User: The target is RNA polymerase sigma-70 region 4 domain-containing protein.

Target sequence: MSKEILKINSFFKSALKHEVEQVKEKIVLSERQEKIFDMFYIKKVDIGFIADSLYVSVSVINEELKSIRKKVLKVI

Starting nanobody, numbered sequentially along the chain: QVQLQESGGGLVQAGGSLRLSCAASGSISGIKWLGWYRQAPGKQRELVAVIYGDNIAYADSVKGRFTISRDNAKNTVYLQMDSLRPEDTAVYYCNADDIRSPESDYWGQGTQVTVSS

Folding the sequences together gives this model.
């Protein structure tokens, strides 16, 4: 697990809901990325459930999460 | 603040059906996250079904048997549970969450569902 992934995981493990929202306000997410962010980081929903809810594969969710993490790292 | 109250739980034989209702004290039409969770004895609470905006999703264990819906005029969320199994036995909780507001994560008190074999 990379140092970058560990930093993101540590942030979201301890973050309050308003702190997560502040991060989201500083980055630009697509409509699908906003839904993935909400479900994964705020509601703590597993990736399989997210993929089903958005009618995409788990691989697509993982690719979007990689993009989201790059954006989050620039502001935390 | 929104108050949620579940009803419709009870004892039912395997193969039977129940319809849970979640009455809200205010409008739910603008609420982004409307969900049903359940917690069996000794287990963690799990998401069973959700309406998230225009999307509806179910846990694999209940797909094809459970249906979530809402009636905005009655400010009520429903969970229709068909083909019930003993492993569906749990306390079922309704959740309404605007997600973006820190104090918008609302939960009901729960309703017991018991499925006998």
């Amino acid at each position: 697990m990379s140092k970058e992934i560990l930093k993101i995981n540590s942030f979201f493990k301890s973050a309050l809901k308003h702190e997560v929202e502040q991060v989201k306000e500083k980055i630009v997410l697509s409509e699908r990325q906003e839904k993935i962010f909400d479900m994964f980081y705020i509601k703590k929903v597993d990736i399989g459930f997210i993929a089903d809810s958005l009618y995409v594969s788990v691989s697509v969710i993982n690719e979007e999460l990689k993009s989201i993490r790059k954006k989050v790292l620039k502001v935390i | 603040q929104v108050q949620l109250q579940e009803s419709g739980g009870g004892l039912v034989q395997a193969g039977g059906s129940l319809r849970l209702s979640c009455a809200a004290s205010g409008s739910i039409s603008g609420i982004k996250w409307l969900g049903w969770y359940r917690q069996a004895p000794g287990k963690q609470r799990e998401l069973v079904a959700v309406i998230y905006g225009d999307n509806i999703a179910y846990a694999d264990s209940v797909k094809g048997r459970f249906t979530i819906s809402r009636d905005n005029a009655k400010n009520t969320v429903y969970l229709q549970m068909d083909s019930l199994r003993p492993e569906d036995t749990a306390v079922y909780y309704c959740n309404a969450d605007d997600i973006r507001s820190p104090e918008s994560d609302y939960w009901g008190q729960g309703t017991q569902v018991t499925v006998s074999s």

Advisor: All structures and binding effects here are computed rather than measured, and may be mistaken.

User: The first candidate is P102R, in the binder's CDR3, where the proline rests against the target's H18. How does it fare?

Advisor: It is predicted to be harmless but no help, so the starting sequence remains the working design. The arginine finds no lasting partner, and binder S101 loses its backbone hydrogen bond to target K17. Both lost contacts seem dispensable.

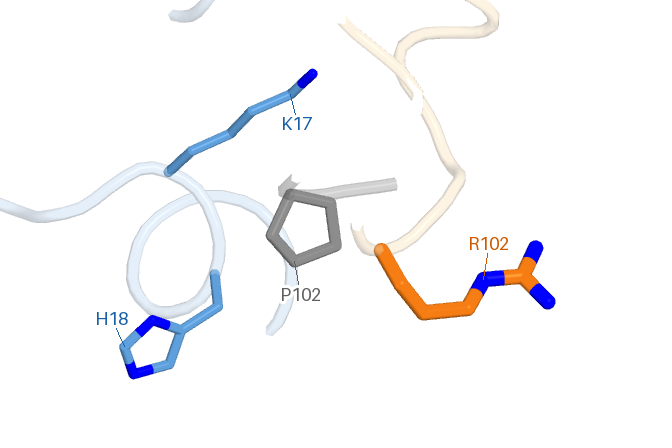
P102R beside target K17 and H18, with the old side chain gray, the new one orange and target residues blue. In every panel, a dashed line is a polar contact in that particular model; a bond that most other predictions lack is treated as absent in the text.

User: What about A57G in CDR2? The alanine sits against target F49 and S53.

Advisor: It ranks better and becomes the working design. Glycine only grazes the target, but binder Y58 gains a backbone hydrogen bond to target D52, and binder A59 settles against F49. Binder D60 no longer lies near the like-charged D52, while P102 leaves H18. Removing the methyl group probably lets this stretch fit more comfortably.

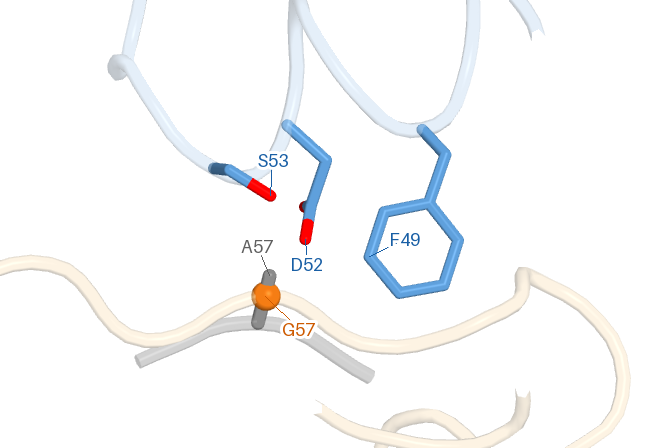
A57G with target F49, D52 and S53.

User: Next come Y52M, I56W, Y58F and S104T together. Y52 lies against target K35, D38 and M39 and hydrogen-bonds to D38. Y58 has its backbone bond to D52, while I56 brushes D52 and S53, and S104 brushes K17.

Advisor: The set is expected to reduce affinity and is dropped. M52 keeps K35 and M39 but loses D38, and the other new residues make only glancing contact. The backbone bond at 58 and the packing of A59 disappear, and binder D60 nears target D52 again. CDR2 may sit less well, but no single substitution can be blamed.

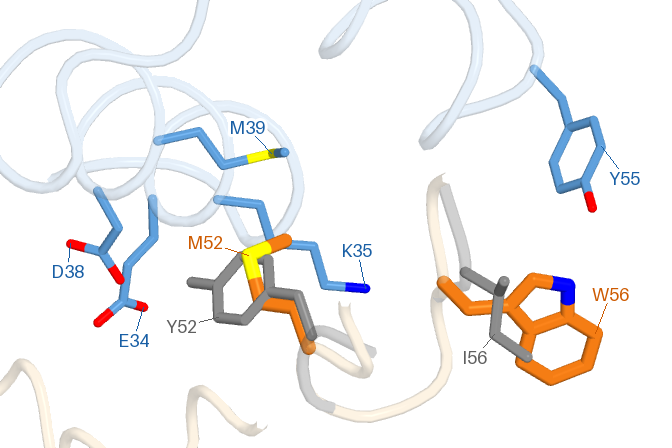
Y52M and I56W with target E34, K35, D38, M39 and Y55.

User: And N95D in CDR3, where the asparagine hydrogen-bonds to target K43?

Advisor: Predicted affinity is about unchanged, so N95 stays. The aspartate forms a salt bridge with K43, perhaps adding little because binder D97 and D105 already pair with that lysine.

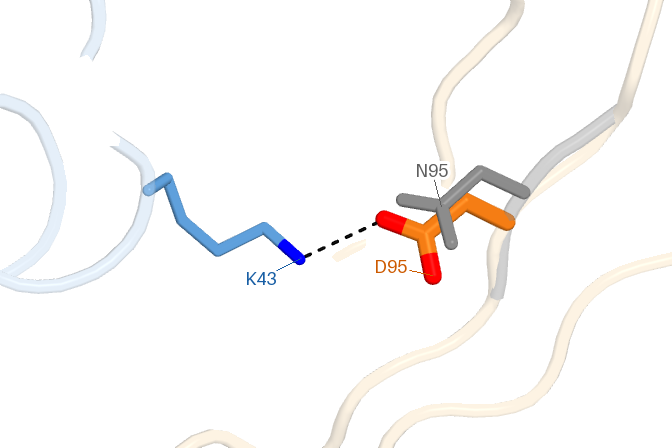
N95D with target K43.

User: How does I56P do? This CDR2 isoleucine only skims target D52 and S53.

Advisor: It is a predicted loss and is not kept. Proline skims S53 and Y55, while binder N55 loses its hydrogen bond to the S53 backbone and Y58 loses its bond to D52. Proline's ring restricts the backbone, which likely displaces its neighbors.

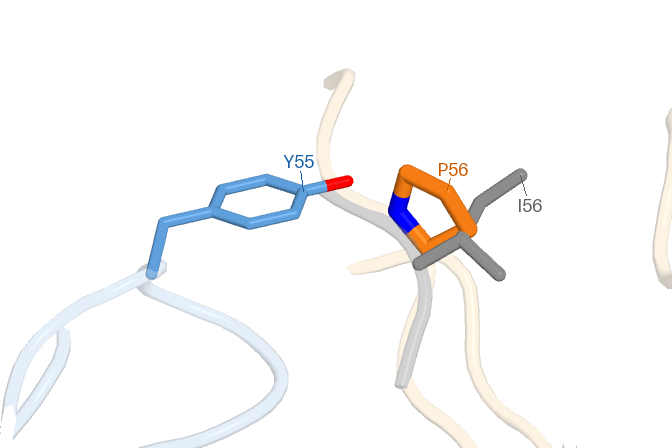
I56P with target Y55.

User: Another candidate combines Y52T, Y58T, A59Q and R100I. Y52 covers target K35, D38 and M39, Y58 bonds to D52, and A59 meets F49. In CDR3, R100 forms salt bridges with target E21 and E34, near the positive K24.

Advisor: It ranks far worse, and the working design stands. All four replacements make only faint contact, and a new salt bridge from binder K32 to E34 does not compensate. Losing both the packing at 52 and the charge pairs at 100 is a plausible cause, though their shares are unknown.

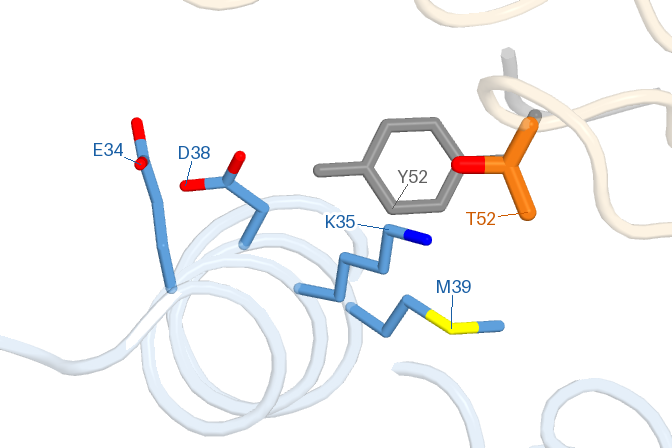
Y52T with target E34, K35, D38 and M39.

User: What does A59N do, given that this CDR2 alanine leans on target F49?

Advisor: The predicted effect is neutral, and A59 stays. Asparagine leans on F49 too, so its amide apparently adds nothing useful.

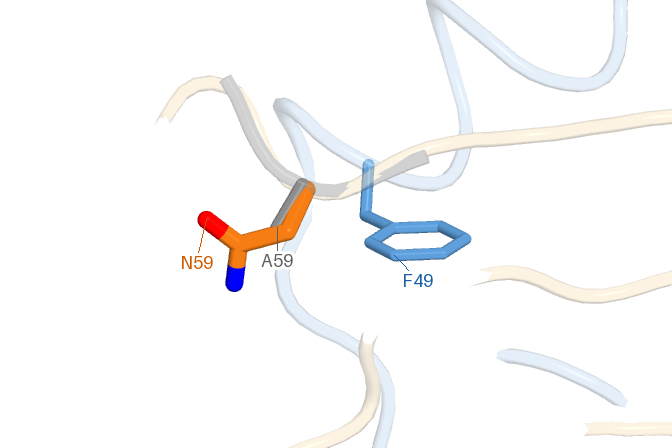
A59N with target F49.

User: And S101G in CDR3? The serine's backbone hydrogen-bonds to target K17.

Advisor: It ranks about level and is not adopted. Glycine loses the bond and lightly touches K17 and E21, again suggesting that this bond matters little.

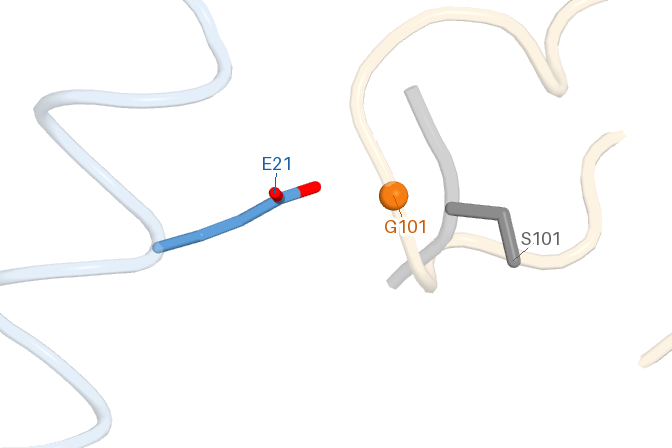
S101G with target E21.

User: Now N95H with D105Y, both in CDR3. N95 hydrogen-bonds to target K43, and D105 forms a salt bridge with it.

Advisor: The pair is predicted to be harmless, without a gain, so it is left out. H95 keeps the hydrogen bond, while Y105 gives up the bridge and grazes K17. Binder K32 pairs with target E34, the Y58 and A59 contacts go, and D60 approaches D52. The bridge from 105 may be expendable, or these shifts may cancel.

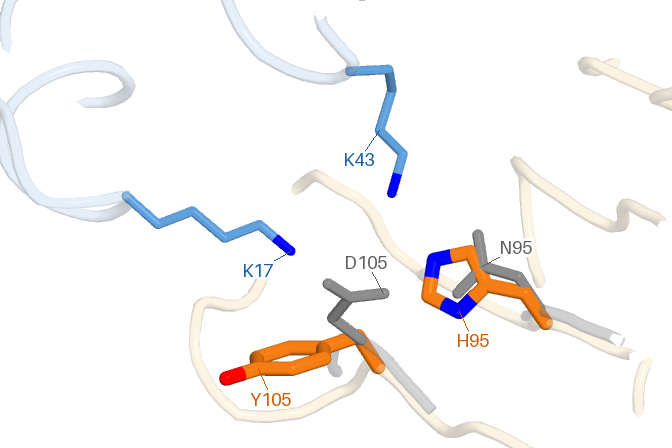
N95H and D105Y with target K17 and K43.

User: What happens with W33R? This CDR1 tryptophan rests on target M39, K43 and V45.

Advisor: That is a large predicted loss, so W33 stays. No reliable bound arrangement emerges, leaving no contacts to interpret. Presumably arginine cannot replace a broad aromatic face, and its charge would be unwelcome beside K43.

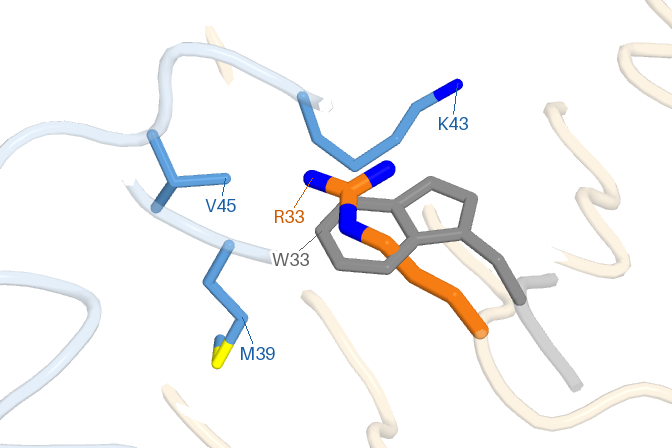
W33R with target M39, K43 and V45.

User: Consider N55D, I99L, E103G and S104D. In CDR2, N55 hydrogen-bonds to target K35 and the S53 backbone. In CDR3, I99 nestles against D38, I42 and K43, E103 has no stable partner, and S104 brushes K17.

Advisor: Together they are expected to enhance affinity, and all four enter the working design. D55 forms a salt bridge with K35 and contacts L54. L99 keeps the isoleucine's packing and adds a backbone hydrogen bond to K24, while G103 and D104 stay peripheral. Binder K32 also pairs with target E34.

These contacts may outweigh the costs: binder Y58, A59 and S101 lose their interactions, and binder D60 and D97 lie near the target's acidic D52 and E21. No substitution can be credited alone.

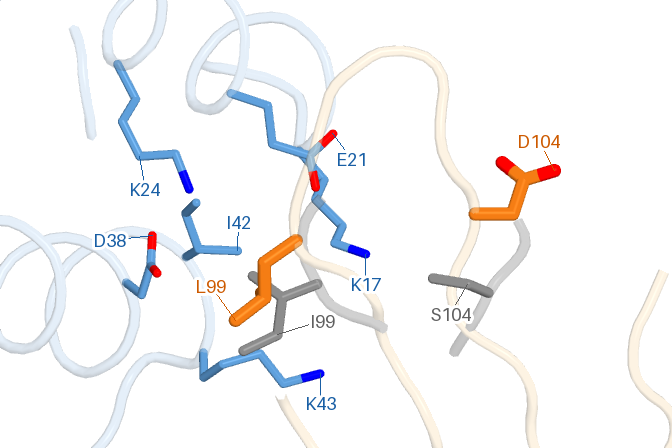
I99L and S104D with target K17, E21, K24, D38, I42 and K43.

User: What about Y52P? The tyrosine now lies against target K35 and D38, still hydrogen-bonded to D38.

Advisor: It is predicted to be very harmful and is discarded. The model cannot place this binder with confidence. Proline probably offers too little reach and distorts CDR2.

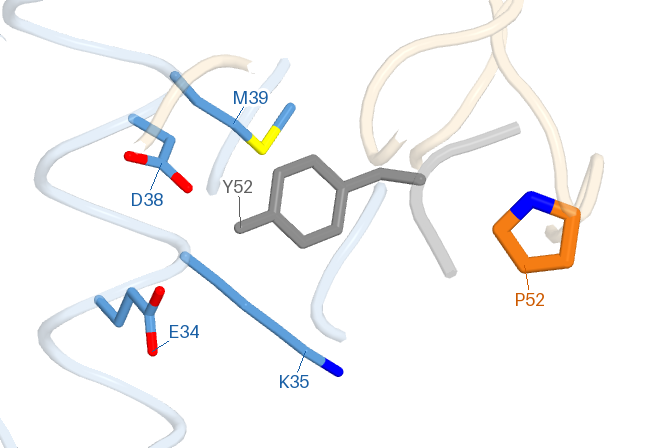
Y52P laid onto the earlier design's pose, with target E34, K35, D38 and M39.

User: And W33F with L99R? W33 spans target M39, K43 and V45, while L99 contacts D38, I42 and K43 and bonds to K24 through its backbone.

Advisor: This candidate ranks much worse, so neither is kept. F33 reaches only K43. R99 retains I42 and forms salt bridges with E21 and D38, but loses the backbone bond and brings positive charge near K17 and K24. The smaller ring, the charge repulsion or both could be responsible.

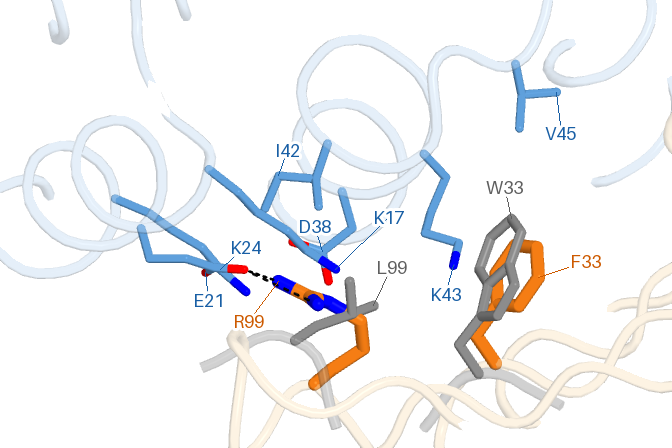
L99R and W33F with target K17, E21, K24, D38, I42, K43 and V45.

User: How about W33Q alone, at that same spot on target M39, K43 and V45?

Advisor: It is expected to reduce affinity sharply, and W33 stays. Again there is no dependable placement. Since glutamine is uncharged, the common problem is probably the loss of tryptophan's large ring system.

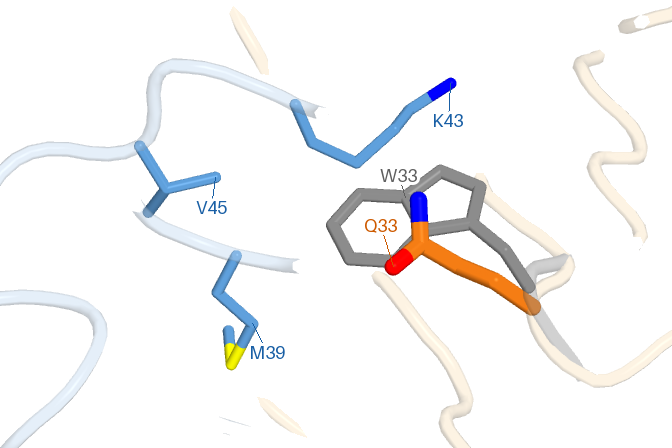
W33Q laid onto the earlier design's pose, with target M39, K43 and V45.

User: Next are V50I and Y52R in CDR2. V50 touches target F49, and Y52 has its K35 and D38 contacts.

Advisor: The result is a large predicted loss, leaving the working design as it is. I50 still touches F49, and R52 lies against K35 and forms a salt bridge with D38. The contacts do not explain the drop, though positive charge beside K35 or crowding at 50 could contribute.

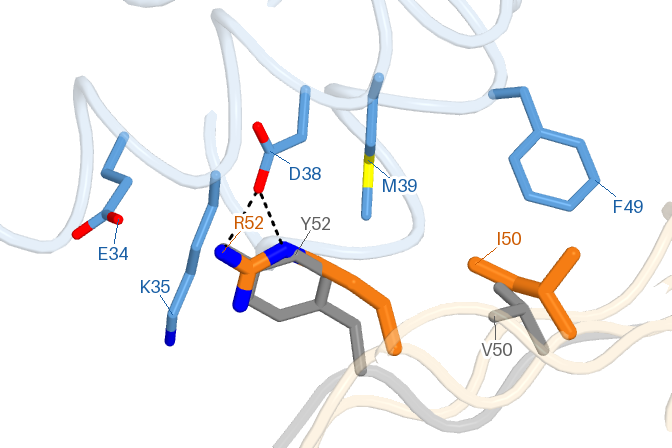
Y52R and V50I with target E34, K35, D38, M39 and F49.

User: What of Y52L with P102L? Y52 rests on target K35 and D38 and hydrogen-bonds to D38, while P102 now has no persistent contact.

Advisor: The pair is predicted to be helpful and becomes the working design. L52 lies against K35 and M39, and L102 remains without a partner. Binder K32 takes up D38 in a salt bridge, and S101 reaches H18. However, W33 loses M39 and V45, and binder D54 nears the like-charged E31. Leucine may suit the nonpolar parts of K35 and M39 while leaving D38 to K32, but an indirect effect of L102 is possible.

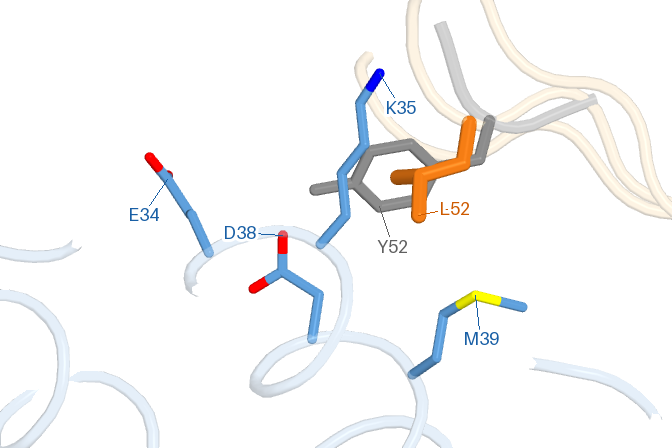
Y52L with target E34, K35, D38 and M39.

User: Which design is best overall?

Advisor: That last one, which ranks far better than the start in the predictions and has a confidently modelled interface. It carries Y52L, N55D, A57G, I99L, P102L, E103G and S104D.

Final sequence: QVQLQESGGGLVQAGGSLRLSCAASGSISGIKWLGWYRQAPGKQRELVAVILGDDIGYADSVKGRFTISRDNAKNTVYLQMDSLRPEDTAVYYCNADDLRSLGDDYWGQGTQVTVSS

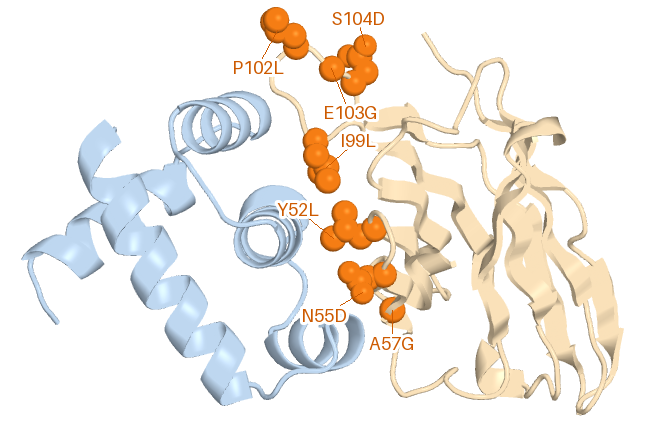
The final complex, with the target pale blue, the binder pale orange and side chains that differ from the start as orange spheres.

User: So what does this target want from a binder?

Advisor: The predictions favor nonpolar packing bordered by matched charges. On the binder, that means tryptophan at 33 against target K43, leucine or isoleucine at 99 against I42, and L47 and V50 on F49. Position 52 does best with leucine, seen only alongside P102L, and also accepts tyrosine. Glycine is favored at 57, the one gain traced to a single substitution.

Around this core, binder D55 pairs with target K35, D97 with K17 and K43, K32 with E34 and D38, and K63 with D52. Position 95 accepts several polar partners for K43, and 59, 101 and 102 tolerate the changes tried.

The predictions argue against replacing W33 or putting proline at 52 or 56. They also suggest caution with arginine at 52 or 99 and with removing R100, though those were tried only in combinations. With acidic and basic residues so close together on this target, a new salt bridge does not by itself mean a predicted gain.